Designing a minibinder for a Paenibacillus pyridoxamine 5'-phosphate oxidase family protein

Target sequence: MTETTTVLSDSLLNQLKKDPFALLHTADAKDGSPTSDAISWIWPDSNERLRFGLDARSRLIANLKEKPEVCVTLFAPGTVQSLYGHVSCVTESLEAVPFQIACYEMKIESIKDAMFHGGRLCVIPEFEITYDKRAADKLDGQVFAAIRKA

Starting binder sequence: RKKLSREEREDLQEDVQAQFAFRLHFYLEQNGISFFDLDPDDPKVREILKKVVEELSEEFDPEFISTAQERVFFKRFR

In silico complex, binder last:
Amino acid sequence: MTETTTVLSDSLLNQLKKDPFALLHTADAKDGSPTSDAISWIWPDSNERLRFGLDARSRLIANLKEKPEVCVTLFAPGTVQSLYGHVSCVTESLEAVPFQIACYEMKIESIKDAMFHGGRLCVIPEFEITYDKRAADKLDGQVFAAIRKA
Amino acid sequence: RKKLSREEREDLQEDVQAQFAFRLHFYLEQNGISFFDLDPDDPKVREILKKVVEELSEEFDPEFISTAQERVFFKRFR
């Protein structure tokens, strides 16, 4: 029986809702190698559950089906947080989105401060869109609305 | 029969750009090509662009696809 359930702080919850960005770490479906992918369709359904919107063509789908244990890295002021848990499929096809996007849910089983001793994260990574911002905002709105309803 | 309003055309253009970007990145990844250090003159990249255009042409008018290709791909190389 797991004796520890770790929940996201309000600060991490709010940051993730405002500026969704994380690294998702999975095992490669073919050879089990650790893999890392940046994701932005991440939503904290509660302080102990995360939902991910994933393009149905993504290699992440195969990875998650093969091995559901994952790690999520969050970057926050002063710290790097590693979230550990397992995922399950909420749906293979979100409604009201322009192409097939799956939704997976992670139950957070532990959270570790991954910042090395003697260091503080002074800058949180930012990204910009490689296509039109208006188009990206529309797609993101559709995906997050769909994730919340799923 | 109705024509698209300005707002409807903008919405359609946004959908085409998103689909272009996601198809493009899918085929680049499938071929081991990074979007951020690719050579736009690489024959494989050009082949991928052509494939994306061909797929979208089944659903969308050429003007939307041409604009999407410019905004999603070629704009970064001017």
């Amino acid at each position: 029986m797991t004796e520890t359930t770790t929940v996201l702080s309000d600060s991490l919850l709010n940051q993730l809702k405002k500026d969704p960005f994380a690294l998702l770490h999975t095992a490669d479906a073919k050879d089990g190698s650790p893999t890392s992918d940046a994701i932005s369709w991440i939503w904290p359904d509660s302080n102990e559950r995360l939902r991910f919107g994933l393009d149905a063509r993504s290699r992440l789908i195969a990875n998650l089906k093969e091995k559901p244990e994952v790690c999520v890295t969050l970057f926050a002021p002063g710290t790097v947080q590693s979230l550990y848990g397992h995922v399950s499929c909420v749906t293979e096809s979100l409604e009201a989105v322009p192409f097939q996007i799956a939704c997976y849910e992670m139950k957070i089983e532990s959270i570790k401060d991954a910042m090395f001793h003697g260091g503080r994260l002074c800058v949180i990574p930012e990204f910009e869109i490689t296509y039109d911002k208006r188009a990206a905002d529309k797609l993101d709105g559709q995906v997050f609305a769909a994730i919340r309803k799923a | 029969r109705k024509k698209l309003s300005r707002e409807e055309r903008e919405d359609l253009q946004e959908d085409v750009q998103a689909q272009f970007a996601f198809r493009l990145h899918f085929y680049l990844e499938q071929n081991g090509i990074s979007f951020f250090d690719l050579d736009p003159d690489d024959p494989k990249v050009r082949e991928i662009l052509k494939k994306v255009v061909e797929e979208l042409s089944e659903e969308f008018d050429p003007e939307f696809i041409s604009t999407a290709q410019e905004r999603v791909f070629f704009k970064r190389f001017r």

Every structure and binding outcome here is a computed prediction, and none has been tested by experiment.

1. What does p.Glu14Leu do in the binder's first helix, where Glu14 lies against the target's helical Arg134, Ala135 and Lys138? The modelled interaction gets much stronger, and this design becomes the incumbent. Leucine touches the same residues, so alanine and the hydrocarbon stems of arginine and lysine probably offer a surface that suits a nonpolar partner, despite the positive charges nearby.

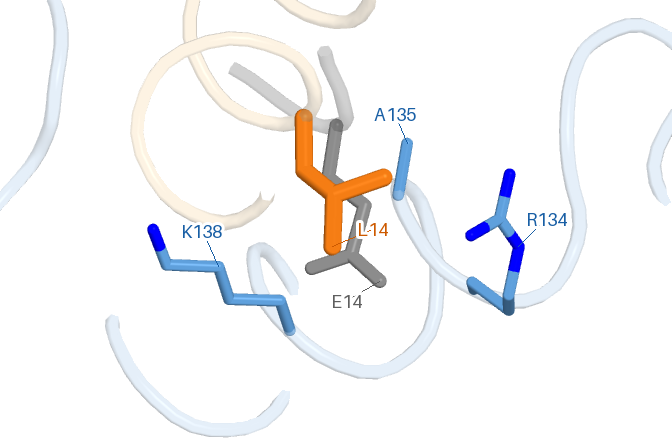
The p.Glu14Leu site, with the old side chain in gray, the new one in orange and target Arg134, Ala135 and Lys138 in blue. Throughout, dashed lines are the polar contacts of just the one model drawn; the text counts only contacts that most of the models share.

2. How does p.Phe22Val/p.Val72Gln fare, given that first-helix Phe22 contacts target Trp41, Asp55, Phe99 and Leu139, while third-helix Val72 meets target Tyr131? It is a poorer predicted binder and is dropped. Val22 reaches only Phe99, and Gln72 trades the tyrosine contact for a hydrogen bond to the target's Thr130 backbone. Lost nonpolar contact is a plausible cause, but this design cannot separate the mutations.

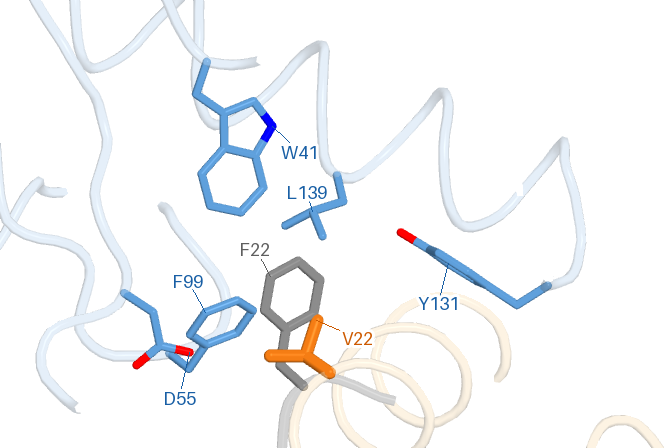
The p.Phe22Val mutation beside target Trp41, Asp55, Phe99, Tyr131 and Leu139.

3. Does p.Phe35Tyr matter, in a binder loop where Phe35 rests against target Thr130? Predicted binding is essentially unchanged, and the incumbent stays. Tyrosine keeps the threonine contact, and its hydroxyl appears to add nothing useful.

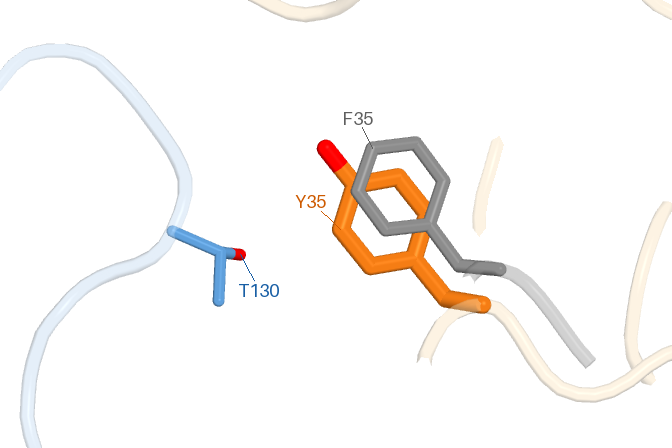
The p.Phe35Tyr mutation beside target Thr130.

4. What happens with p.Phe22Leu alone, which replaces the ring touching target Trp41, Asp55, Phe99 and Leu139? The modelled interface deteriorates, so Phe22 stays. Leucine retains only Phe99. Binder Ala18 gains target Tyr131, but binder Leu14, Asp15 and Val72 lose contact with target Lys138, Pro98 and Tyr131, respectively. Hydrophobicity alone seems insufficient without the ring's reach.

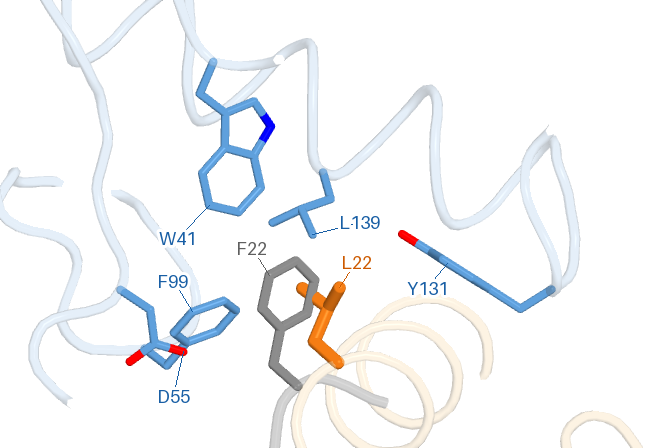
The p.Phe22Leu mutation among target Trp41, Asp55, Phe99, Tyr131 and Leu139.

5. And p.Phe22Ile, which puts a differently branched side chain in place of that same ring? This is predicted to weaken binding and is not kept. Isoleucine also touches only target Phe99, and the binder's Gln17 loses its hydrogen bond to target Asp132. Moving the branch apparently cannot replace a broad aromatic face.

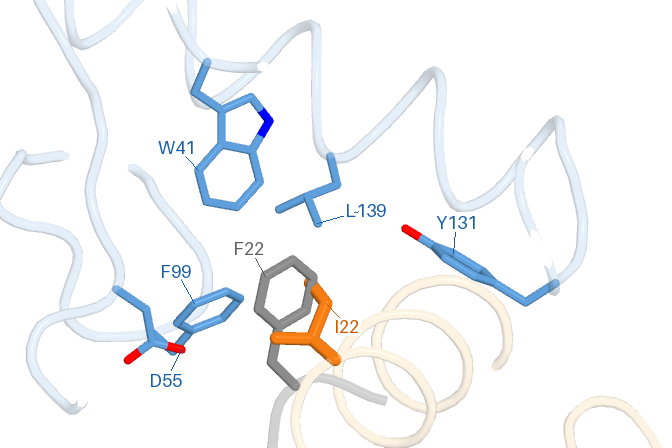
The p.Phe22Ile mutation among target Trp41, Asp55, Phe99, Tyr131 and Leu139.

6. What follows from p.Gln17Ile, where the first-helix glutamine hydrogen-bonds to Asp132 in a target loop? The design is a better predicted binder and takes over as the incumbent. Isoleucine nestles against target Asp132 and Ala135, and binder Arg71 gains a salt bridge to Asp132. Binder Phe22 also exchanges target Asp55 for Tyr131. The nonpolar side chain may extend the patch around binder Leu14 while leaving the aspartate free for a charged partner.

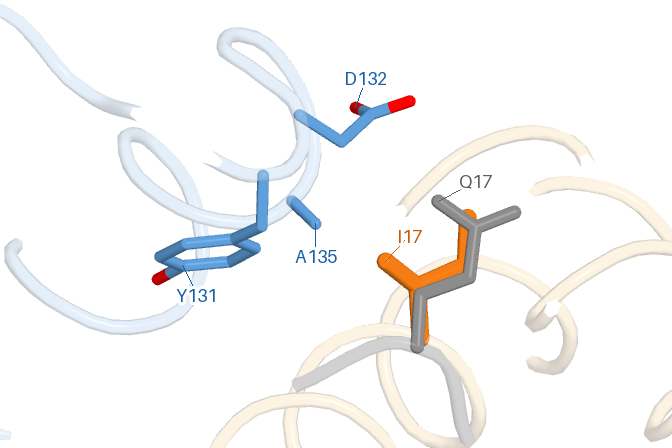
The p.Gln17Ile mutation beside target Tyr131, Asp132 and Ala135.

7. How does the interface respond to p.Leu14Ala, which shortens the side chain lying across target Arg134, Ala135 and Lys138? The modelled interaction gets far weaker, and Leu14 is retained. Alanine touches only Ala135, and a new salt bridge from binder Asp11 to target Arg134 does not compensate. Together with the glutamate result, this suggests that the position needs both bulk and nonpolar character.

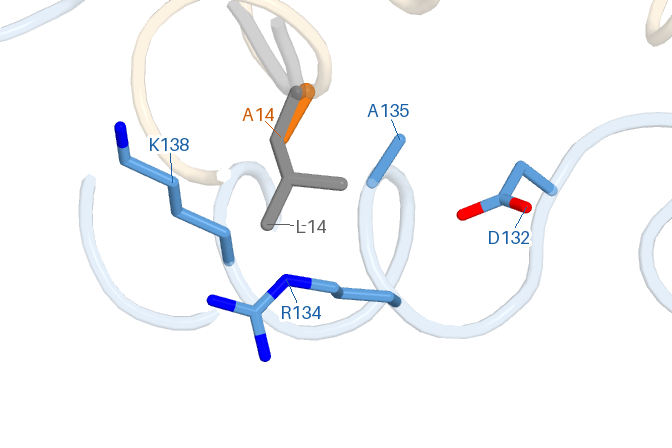
The p.Leu14Ala mutation near target Asp132, Arg134, Ala135 and Lys138.

8. What does p.Phe22Leu do now that the binder carries Ile17 and its Phe22 contacts target Trp41, Phe99, Tyr131 and Leu139? It gives a much poorer predicted binder and is discarded. Leucine again keeps only Phe99, although binder His25 gains a hydrogen bond to target Thr130. The preference for phenylalanine holds in both backgrounds, probably because the ring spans a pocket that leucine cannot fill.

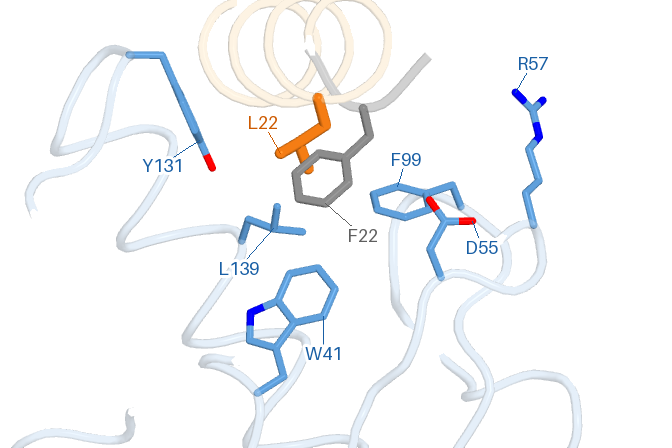
The p.Phe22Leu mutation among target Trp41, Asp55, Arg57, Phe99, Tyr131 and Leu139.

9. Does p.Phe64Ile make a difference, when Phe64 in the binder's third helix has no lasting contact with the target? The modelled interface improves, making this the new incumbent. Isoleucine makes no lasting contact either, though binder Ala18 now meets target Leu139. A shift in how the binder's helices fit together is possible, but the contacts do not establish the cause.

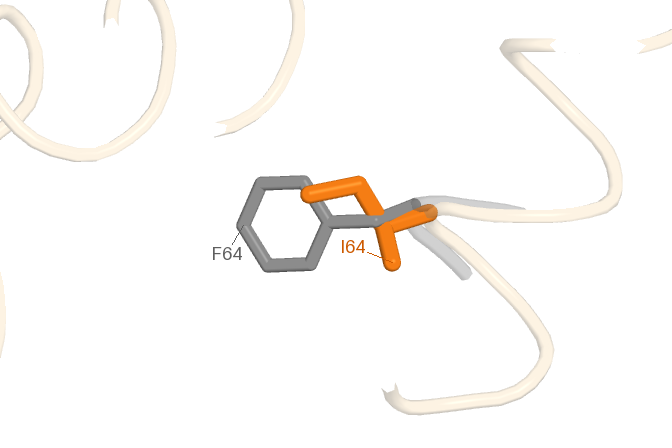
The p.Phe64Ile mutation, with no target residue close enough to be drawn.

10. What is the effect of p.Glu10Ala, at a first-helix glutamate that lies against target Arg134 and forms a salt bridge with it? It is predicted to weaken binding, so Glu10 remains. Alanine has no steady hold on the target. Losing both the charge pairing and the side chain's reach likely explains the result.

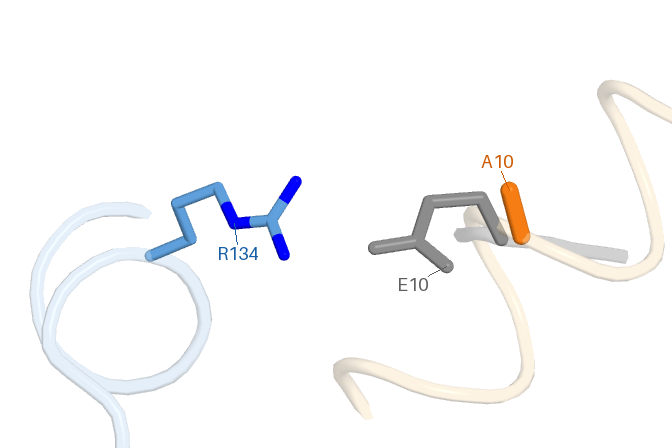
The p.Glu10Ala mutation beside target Arg134.

11. What comes of p.Gln19Ile/p.Thr67Asn, where first-helix Gln19 touches target Pro98 and Phe99 and hydrogen-bonds to the Pro98 backbone, while third-helix Thr67 has no regular target partner? The modelled interaction gets stronger, and both mutations enter the incumbent. Ile19 keeps the proline and phenylalanine contacts without the hydrogen bond, and Asn67 stays clear of the target. Binder Arg71 gains a backbone hydrogen bond with target Asp132, and binder Lys75 meets target Thr130. Isoleucine plausibly suits the nonpolar loop residues, but neither mutation is tested alone.

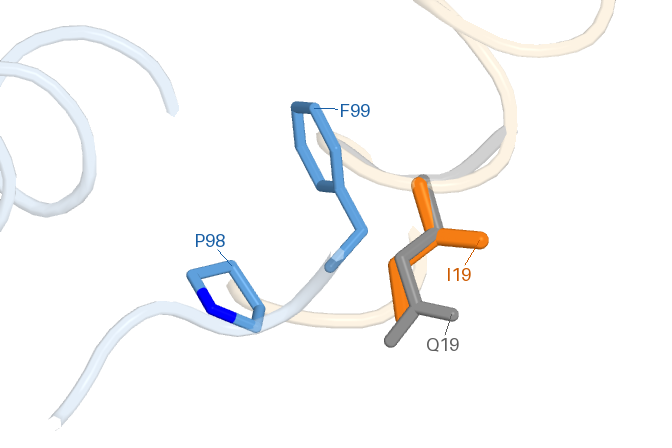
The p.Gln19Ile mutation beside target Pro98 and Phe99.

12. What about p.Glu59Met, at a glutamate in the binder's second helix that makes no consistent target contact? The modelled interface is about as good as before, and the mutation is not adopted. Methionine finds no partner either, suggesting that charge here matters little to the interface.

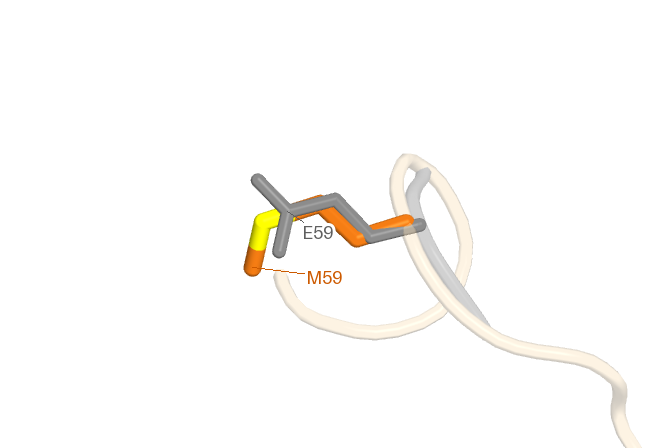
The p.Glu59Met mutation, with no target residue near enough to show.

13. How does p.Arg6Pro play out early in the binder's first helix, where Arg6 does not steadily engage the target? Predicted binding holds level, and the incumbent stands. Pro6 also stays off the target. Proline often disrupts helices but is commonly tolerated in their first turn, which may apply here.

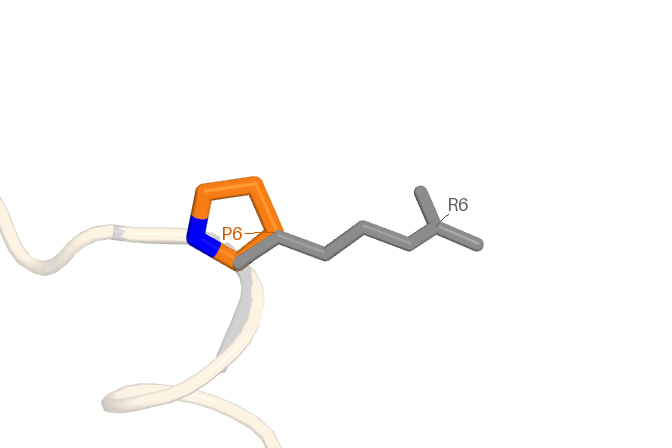
The p.Arg6Pro mutation, with no target residue in drawing range.

14. What does p.Ala18Leu/p.Phe73Tyr bring, with first-helix Ala18 against target Leu139 and third-helix Phe73 just grazing target Thr130? The modelled interface deteriorates sharply, and the pair is rejected. The binder no longer has a reliably predicted placement, so new contacts cannot be read. Leucine may crowd a tight spot suited to alanine, but the tyrosine could also be responsible.

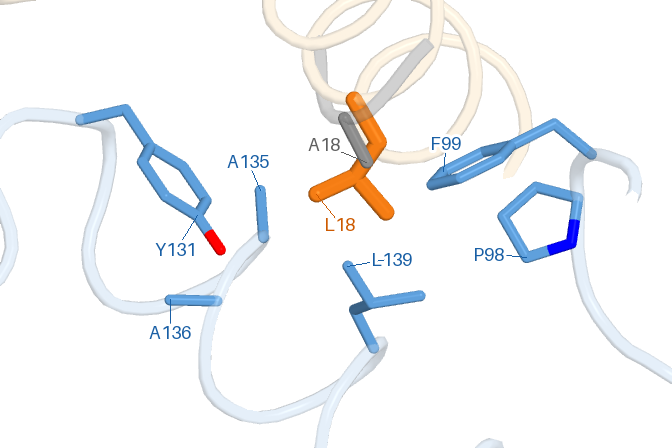
The p.Ala18Leu mutation near target Pro98, Phe99, Tyr131, Ala135, Ala136 and Leu139.

15. Does p.Ile33Met alter anything, at a binder loop residue without a stable target contact? The design is neither a better nor a poorer predicted binder, and Ile33 stays. Methionine remains off the interface, while binder Arg76 replaces Lys75 against target Thr130, apparently an even exchange.

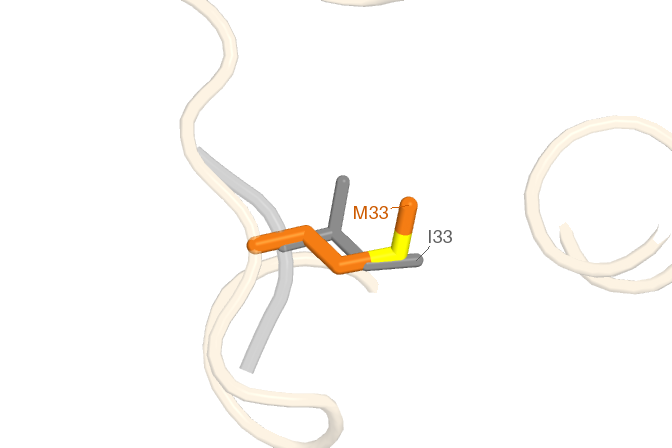
The p.Ile33Met mutation, with no target residue close enough to appear.

16. What results from p.Pro62Leu in the binder's third helix, where Pro62 lacks a steady target partner? The modelled interaction is much the same, so the incumbent is kept. Leucine makes no steady contact either, and the proline's rigidity seems dispensable for predicted binding.

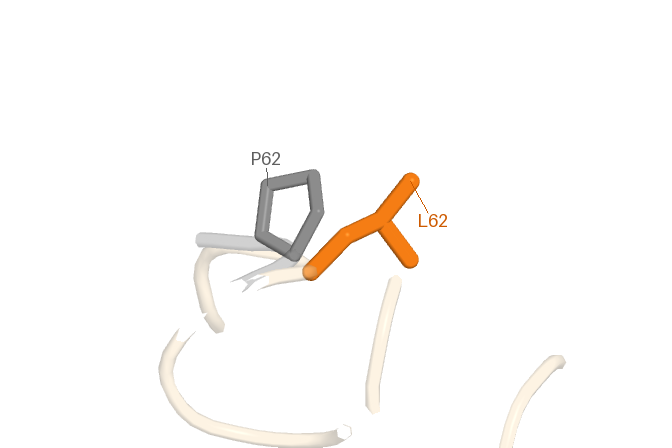
The p.Pro62Leu mutation, with no target residue nearby to draw.

17. How does p.Ile48Val fare, trimming a residue in the binder's second helix that has no persistent target contact? Predicted binding scarcely moves, and the mutation is left out. Valine stays off the target, and a new contact between binder Phe74 and target Tyr131 brings no evident benefit.

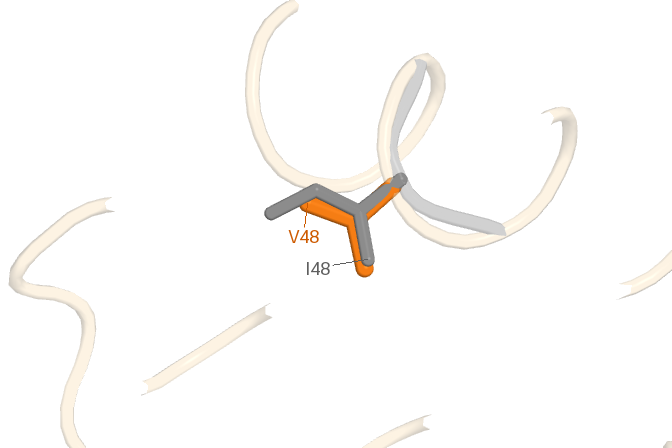
The p.Ile48Val mutation, with no target residue near enough to include.

The best design overall is design 11, carrying p.Glu14Leu/p.Gln17Ile/p.Gln19Ile/p.Phe64Ile/p.Thr67Asn. It is a far better predicted binder than the starting sequence, and its interface is modelled with confidence.

Final binder sequence: RKKLSREEREDLQLDVIAIFAFRLHFYLEQNGISFFDLDPDDPKVREILKKVVEELSEEFDPEIISNAQERVFFKRFR

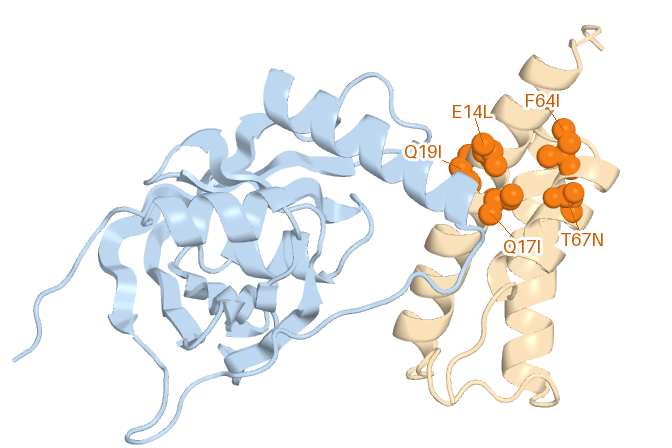
The final complex, with the target in pale blue, the binder in pale orange and side chains that differ from the start as orange spheres.

The predictions favor a binder whose first helix presents a well-fitted nonpolar face. Position 14 needs a substantial hydrophobic side chain, such as leucine, across target Arg134, Ala135 and Lys138. Position 22 favors phenylalanine among target Trp41, Asp55, Phe99 and Leu139, and position 17 favors isoleucine beside target Asp132 and Ala135. Isoleucine at 19 fits against target Pro98 and Phe99, though its benefit is seen only together with Asn67.

Charged contacts surround this face in the model. Binder Glu10 is worth keeping for its salt bridge to target Arg134. Binder Asp11 and Asp15 pair with target Lys138, binder Glu29 with target Arg59, and binder Arg71 with target Asp132, although these positions are not varied. Away from the interface, Ile64 helps for unclear reasons, while the mutations tried at 6, 33, 48, 59 and 62 make little difference.

The predictions argue against alanine at binder position 10, alanine or glutamate at 14, and smaller aliphatic side chains at 22. Enlarging Ala18 also calls for caution, although the evidence comes only from its combination with Tyr73.